Nanobody design against a histidine phosphatase family protein from Dehalococcoidia bacterium

Target sequence: MRLFLVRHGQSTYNRDGLGLGREDPPLTDLGLRQTVAAVERLAGERVDRILASPLERAAAIARGLADRTGAPLETREELIEMDVGETEGLPFREMRERFPAFIEAWRAPDPADVVMPGGESLAQVAARLEPLAAELHTFPDEDTVVAVSHNFVVRLLICRLLDLEVAAFRAFSLDLASVSTLSLRAGQASVRTLNNRCHLPADPNTGA

Starting nanobody, numbered sequentially like the target: EVQLVESGGGLVQAGGSLRLSCVASGITLSRDLNAWYRQPPGNERDWVATIVYSLIQYADSVKGRFTVSRDNAKNTLYLQMNSLEPEDTATYYCWDYRNEIWGQGTLVTVSS

Structure prediction before any mutation:
């Protein structure tokens, strides 16, 4: 089974450097172009199933891919972004001022049990992904599955599929609208590509 | 040849409704990033709405009053305009990001 993991395109909160979880800000003009680019990248693949977060910024890629391929699309609540609680909509400087103890704990080497103020911990997100990780191993070996989600969720799902600790999520980056590819076979997963951006235009604001 | 043609404009009383059409040829709307803009008399073009596949985003000034829809069989994008106000008076244009083309526009006049 081939698994494509896709992070959504740029929203206004991403552009403005704001904490982003369960709110559903619109995509920027760049985010809309990234959405088209991600769909075009994947439309040439065999796609047997599409799984998507309910949030519009992620659902946009999933719906576009369903329109292009005719593949069934299923909304999955477990793919919703981490609840970042009271850090939602705040720039990092304001988070540090209002939640200094949280920021200090979050920066520790293993923040798995650190709870966002009024939100989730990484461990809680990993726990809700456990049934999905198990389900992904049940799909036919010849199938291609695309899952469209968010920064924390995709990174934690990769860690879980590779049987890594939650803290390993810091070992890699996933850029907006990037595509990562895993192979799942015989109860094991391997990374084929990670954070692939070849389909995306250069963005000087993201350090490309 | 890629072409966008708007129609359905006209004169309407305040509080009334109109449905604009944008017929595309040479492109497939289900794959493309398209937008509605409007140009009020003597002003610059203002963004109204954007569609990418099935995602639609609206300007705040038209939310809840305007609705974008698509008919894939006719390769046509629609703008349903309800509760029209005199400030909605403008020439309305389709825009296609991929080919960077405008339609010719359709005039909407809302009288008080």
């Amino acid at each position: 089974m081939r698994l494509f993991l896709v992070r959504h395109g740029q929203s206004t909160y991403n552009r403005d450097g704001l904490g982003l979880g369960r709110e559903d800000p619109p995509l920027t003009d760049l985010g809309l172009r990234q959405t088209v680019a991600a769909v075009e990248r994947l439309a040439g693949e065999r796609v047997d199933r599409i799984l998507a977060s309910p949030l519009e910024r992620a659902a946009a890629i999933a719906r576009g891919l369903a329109d292009r391929t005719g593949a069934p699309l299923e909304t999955r609540e477990e793919l919703i972004e981490m609840d970042v609680g009271e850090t939602e909509g705040l720039p990092f400087r304001e988070m540090r001022e209002r939640f200094p103890a949280f920021i200090e704990a979050w920066r520790a080497p293993d923040p798995a049990d650190v709870v966002m103020p009024g939100g989730e911990s990484l461990a809680q997100v990993a726990a809700r992904l456990e049934p999905l990780a198990a389900e992904l191993h049940t799909f036919p070996d010849e199938d291609t599955v695309v899952a469209v989600s968010h920064n924390f969720v995709v990174r934690l799902l990769i860690c879980r599929l590779l049987d890594l600790e939650v803290a390993a999520f810091r070992a890699f980056s996933l850029d907006l609208a990037s595509v990562s590819t895993l192979s799942l076979r015989a109860g094991q997963a391997s990374v084929r590509t990670l954070n692939n951006r070849c389909h995306l235009p250069a963005d000087p604001n993201t350090g490309a | 040849e890629v072409q966008l043609v708007e129609s359905g404009g006209g004169l309407v009383q305040a509080g009334g409704s109109l449905r604009l059409s944008c017929v595309a040829s040479g492109i497939t709307l289900s794959r493309d990033l398209n937008a509605w803009y409007r140009q009020p008399p003597g002003n610059e073009r203002d963004w109204v709405a954007t569609i990418v596949y099935s995602l639609i985003q609206y300007a705040d000034s038209v939310k809840g009053r305007f609705t974008v829809s698509r008919d894939n069989a006719k390769n046509t994008l629609y703008l349903q305009m309800n509760s029209l106000e005199p400030e909605d008076t403008a020439t309305y244009y389709c825009w296609d990001y991929r080919n960077e083309i405008w339609g010719q526009g359709t005039l909407v006049t809302v009288s008080s």

All structures, and all verdicts on whether a swap strengthens, weakens or preserves binding, are computed rather than measured.

Step 1. Our model estimates that R31P + Y97D sharply diminishes binding. In the starting design, our first baseline, CDR1 Arg31 lies against target Arg68 despite their like charges, and CDR3 Tyr97 hydrogen-bonds to target Asp29. The variant has no reliable docked position. Proline may distort CDR1, but the swaps cannot be separated here. Neither is kept.

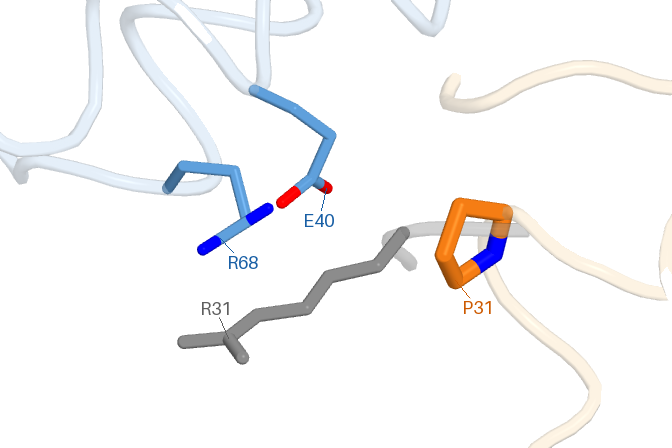
R31P near target Glu40 and Arg68, with the old side chain gray, the new one orange and target residues blue. In every panel, a dashed line is a polar contact in that particular model; the text follows the consensus of the predictions, so the two can differ.

Step 2. S30D + Y53G on the target: probable severe impairment. CDR1 Ser30 only grazes target Asp67, whereas CDR2 Tyr53 covers target Val36, Val39 and Gly64. The variant cannot be placed with confidence. Glycine presumably leaves that helical surface bare, and the binder's new Asp30 may also repel target Asp67. The baseline stands.

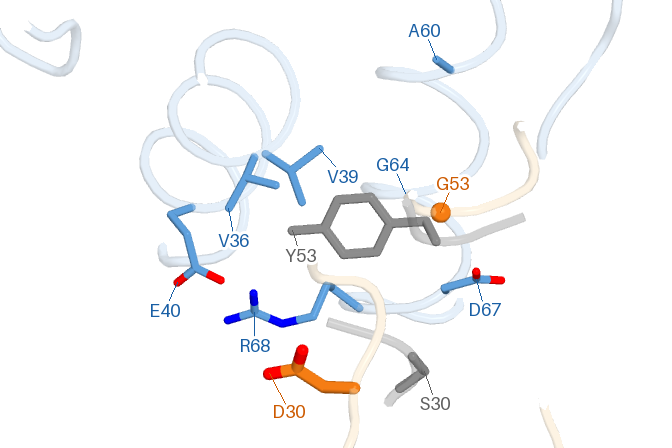
Y53G + S30D overlaid on the baseline pose, near target Val36, Val39, Gly64 and Asp67.

Step 3. Y97D is assessed alone, and its predicted binding is stronger than the baseline's. Binder residue 97 trades its hydrogen bond to target Asp29 for a salt bridge with target Arg33, and this charge pairing likely explains the gain. The result also points to Pro31 as the trouble in step 1. Asp97 enters the baseline.

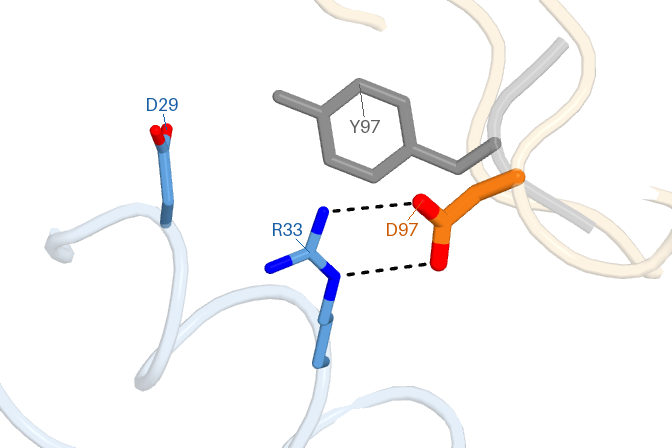
Y97D with target Asp29 and Arg33.

Step 4. Relative to the baseline, L33F + L55P is predicted to make the nanobody a much poorer binder. CDR1 Leu33 rests on target Leu32, and CDR2 Leu55 on target Leu27, Leu32, Glu56 and Ala60. No dependable complex emerges for the variant. Phenylalanine may crowd the interface, or proline may bend CDR2 out of shape. Both are dropped.

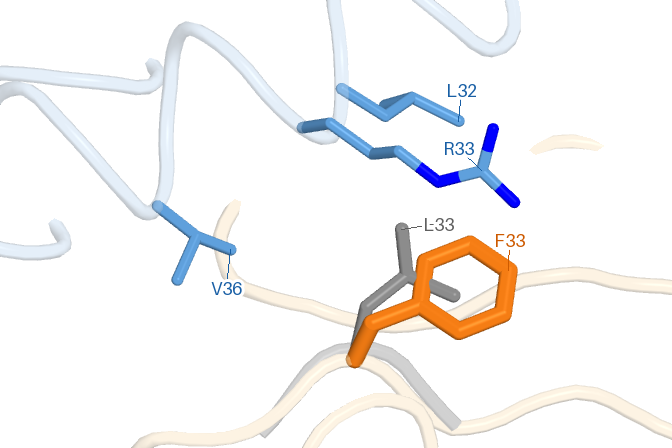
L33F overlaid on the baseline pose, with target Leu32, Arg33 and Val36.

Step 5. Variant L33V + R98G, modelled against the target: a large loss in affinity. The swaps shorten the binder side chain touching target Leu32 and remove CDR3 Arg98, which forms a salt bridge with target Glu40. The resulting placement is uncertain. Valine may fall short of its partner, or glycine may loosen CDR3. Neither carries forward.

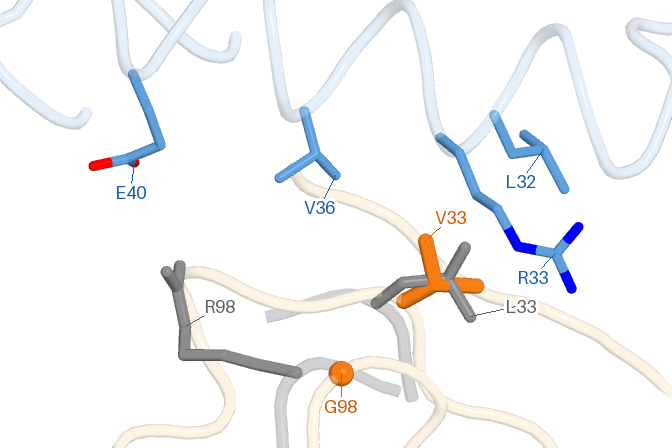
L33V + R98G with target Leu32, Arg33, Val36 and Glu40.

Step 6. If R98H is tested, it is expected to come out far behind the baseline. Histidine is shorter than arginine and mostly neutral, so it is unlikely to preserve the binder's salt bridge to target Glu40. With no trustworthy pose, however, we cannot tell whether that matters or whether the ring simply suits this loop poorly. Arg98 stays.

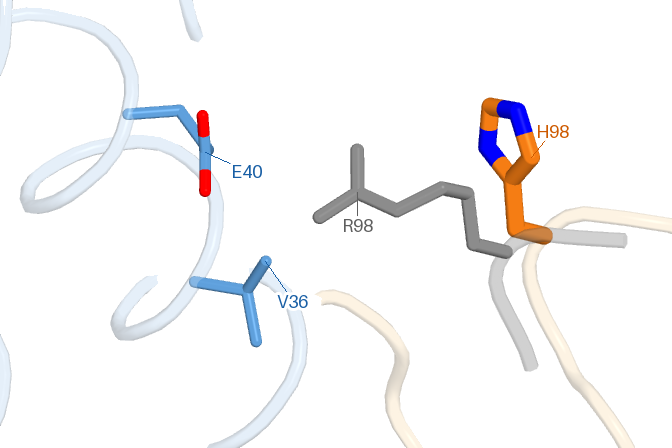
R98H with target Val36 and Glu40.

Step 7. Our model estimates that R31Y + L55T boosts binding. Binder Tyr31 keeps the contact with target Arg68 without the clash of positive charges. Binder Thr55 gives up leucine's contacts with target Leu27, Leu32 and Glu56, retains Ala60 and hydrogen-bonds to Arg63. Nearby, binder Ser54 and Tyr53 gain hydrogen bonds to target Arg63 and Arg68, respectively, and binder Val52 replaces Tyr53 on target Val36. Neutral polar groups plausibly suit these arginines, though neither swap is isolated. Both join the baseline.

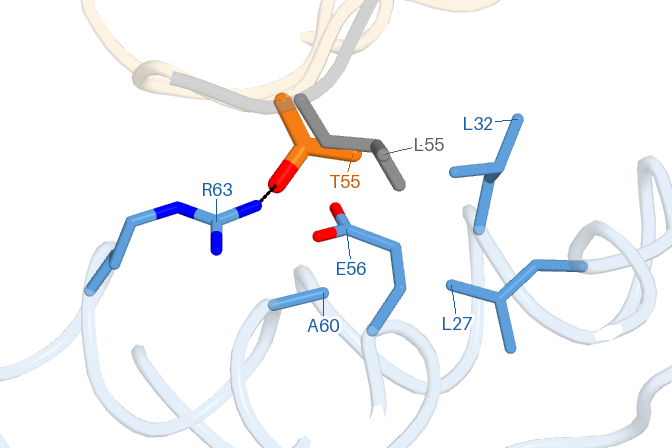
L55T with target Leu27, Leu32, Glu56, Ala60 and Arg63.

Step 8. D97E on the target: probable major impairment. Binder Asp97 both leans on target Arg33 and pairs with its charge, while the glutamate variant finds no convincing position. The extra methylene may misplace the carboxylate, but the contacts do not explain so large a drop, especially as tyrosine once fitted here. Asp97 stays.

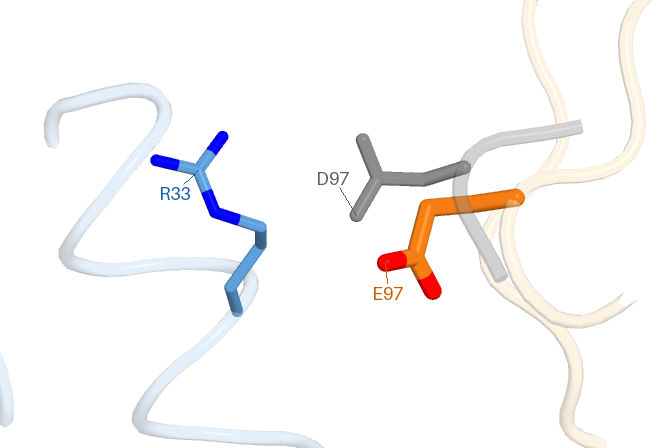
D97E with target Arg33.

Step 9. For L29I + L33I, computed binding is stronger than the baseline's. CDR1 residue 29 has no lasting target contact before or after. Binder Ile33 keeps leucine's contacts with target Leu32 and Arg33 and adds Val36. Binder Tyr53 returns to target Val36 but loses its hydrogen bond to Arg68, while binder Val52 leaves target Leu32 and Val36. Isoleucine's branching may fit this helix well, or Ile29 may help indirectly by shaping the loop. Both are adopted.

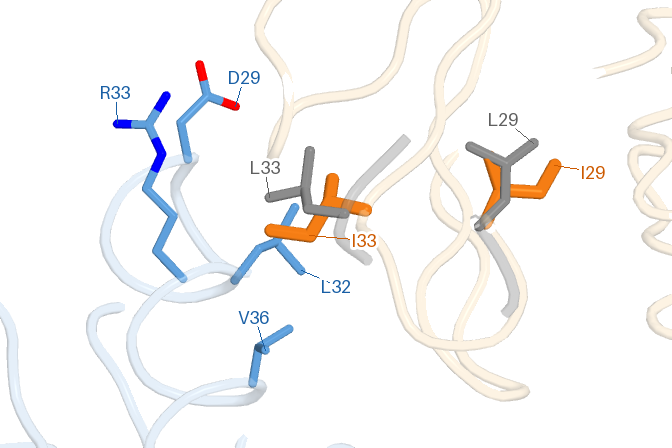
L33I + L29I with target Asp29, Leu32, Arg33 and Val36.

Step 10. Relative to the baseline, T28D + N34M is predicted to give a roughly equivalent binder. Neither CDR1 position touches the target consistently, with either the old or the new side chain, which fits the flat result. Binder Gln57 picks up a contact with target Pro26, without evident benefit. The baseline is unchanged.

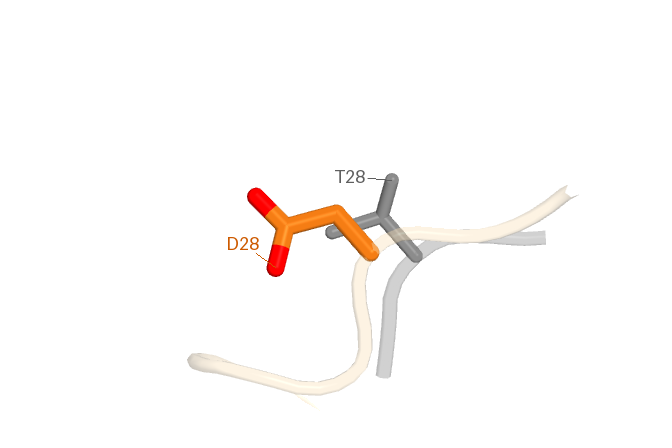
T28D, with no target residue close enough to draw.

Step 11. Variant Y31L + I33L + T50I + Y53F, modelled against the target: a steep loss in affinity. In the baseline, binder Tyr31 meets target Arg68, Ile33 and CDR2 Thr50 share target Leu32, and Tyr53 spans target Val36, Val39, Gly64 and Arg68. The variant's docking is unreliable. Stripping three hydroxyls may suit this partly charged surface badly, but no single swap can be blamed. All are discarded.

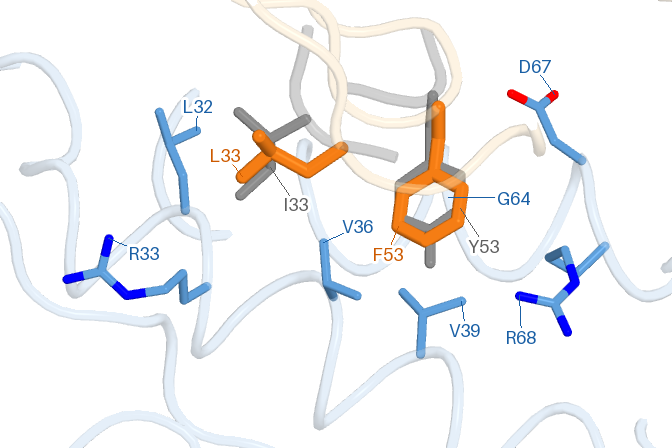
Y53F + I33L with target Leu32, Arg33, Val36, Val39, Gly64 and Arg68.

Step 12. If Y31R + I33L is tested, it is expected to come out about level with the baseline. Binder Arg31 again sits against the like-charged target Arg68, and Leu33 touches only target Leu32. Binder Val52 regains target Leu32 and Val36, perhaps compensating, while Tyr53 exchanges target Val36 for Asp67. Since both starting residues return at little cost, the earlier gains may owe something to binder Thr55 and Ile29. The baseline keeps Tyr31 and Ile33.

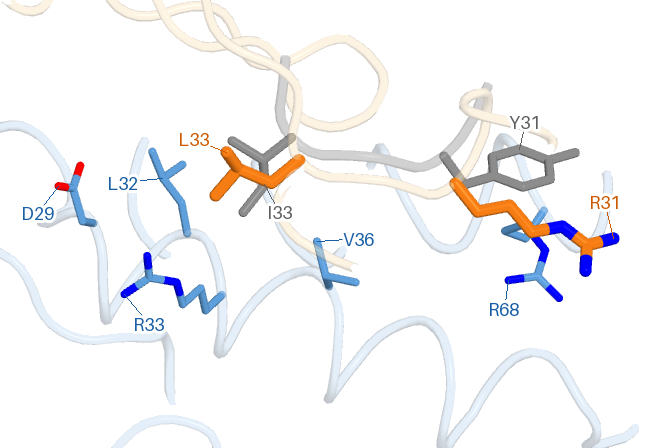
I33L + Y31R with target Asp29, Leu32, Arg33, Val36 and Arg68.

Step 13. Our model estimates that T28D + I56T + R98K + E100D boosts binding. Binder positions 28 (CDR1), 56 (CDR2) and 100 (CDR3) make no persistent target contact before or after. Lys98 makes none either, so the salt bridge to target Glu40 disappears, and binder Tyr53 now hydrogen-bonds to Glu40. That bond may contribute, but the gain cannot be assigned to one swap. The bridge is dispensable here, so its loss alone may not explain steps 5 and 6. All four swaps enter the baseline.

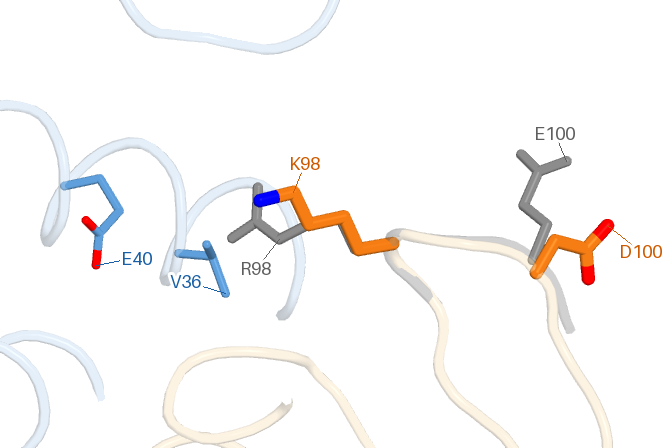
R98K + E100D with target Val36 and Glu40.

Step 14. I33W + Q57G on the target: probable severe impairment. Binder Ile33 nestles against target Leu32, Arg33 and Val36, and CDR2 Gln57 hydrogen-bonds to the backbone of target Leu27. No credible arrangement is found for the variant. Tryptophan may be too bulky, as phenylalanine may have been, and glycine cannot supply the side-chain hydrogen bond. Neither is retained.

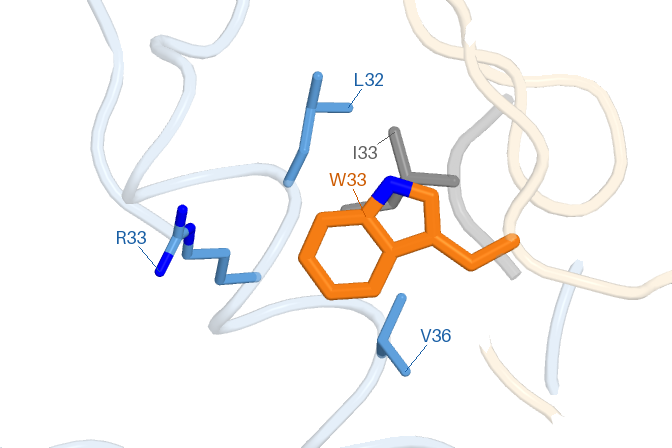
I33W with target Leu32, Arg33 and Val36.

Step 15. With Y53A, predicted binding is far weaker than the baseline's. Binder Tyr53 covers target Val36, Val39, Gly64 and Arg68 and hydrogen-bonds to Glu40, whereas alanine merely brushes target Gly64 and Asp67. This lone swap suggests that the large side chain is an anchor, in agreement with step 2. Tyr53 stays.

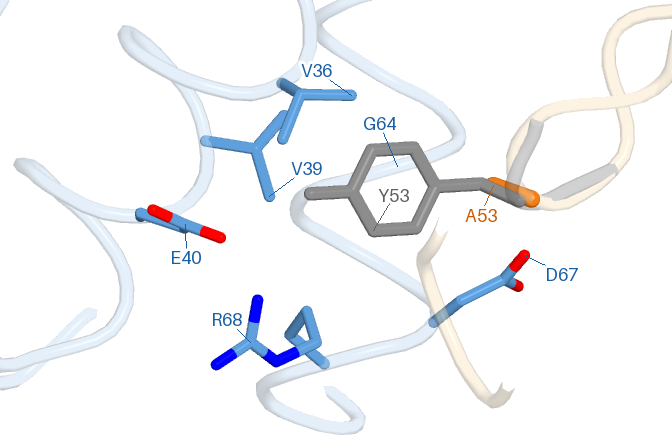
Y53A with target Val36, Val39, Glu40, Gly64, Asp67 and Arg68.

The best design is the baseline from step 13, carrying T28D + L29I + R31Y + L33I + L55T + I56T + Y97D + R98K + E100D. It is predicted to bind far better than the start, with a confidently modelled interface.

Final sequence: EVQLVESGGGLVQAGGSLRLSCVASGIDISYDINAWYRQPPGNERDWVATIVYSTTQYADSVKGRFTVSRDNAKNTLYLQMNSLEPEDTATYYCWDDKNDIWGQGTLVTVSS

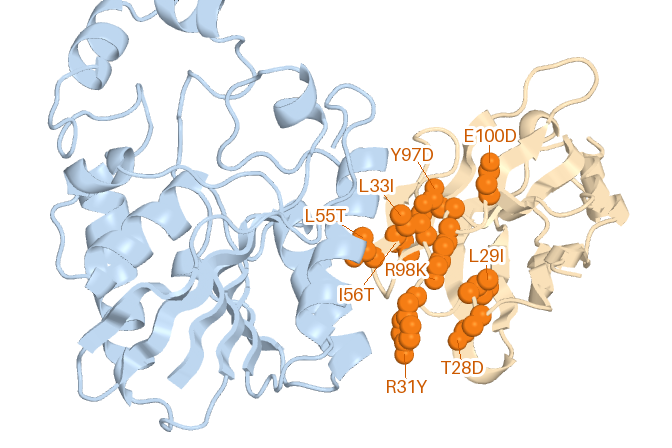
The final complex, with the target pale blue, the binder pale orange and side chains that differ from the start as orange spheres.

On this mostly helical site, the predictions favor covering the hydrophobic patch and giving the surrounding charges polar partners. The best-supported choices are binder Tyr53, spanning target Val36, Val39 and Gly64 while hydrogen-bonding to Glu40, and binder Asp97, paired with target Arg33. Binder position 33 suits a medium aliphatic side chain, isoleucine or leucine, against target Leu32. The favored design also has Thr55 hydrogen-bonding to target Arg63, Gln57 to the backbone of target Leu27, and Tyr31 resting on target Arg68, although arginine at 31 is tolerated.

The predictions argue against Ala53, Glu97 and His98 in the binder, and by inference Pro31. Gly53, Pro55, Gly57, Gly98, aromatics or valine at 33, and the joint removal of hydroxyls at 31, 50 and 53 also merit caution, though each appears only alongside other swaps.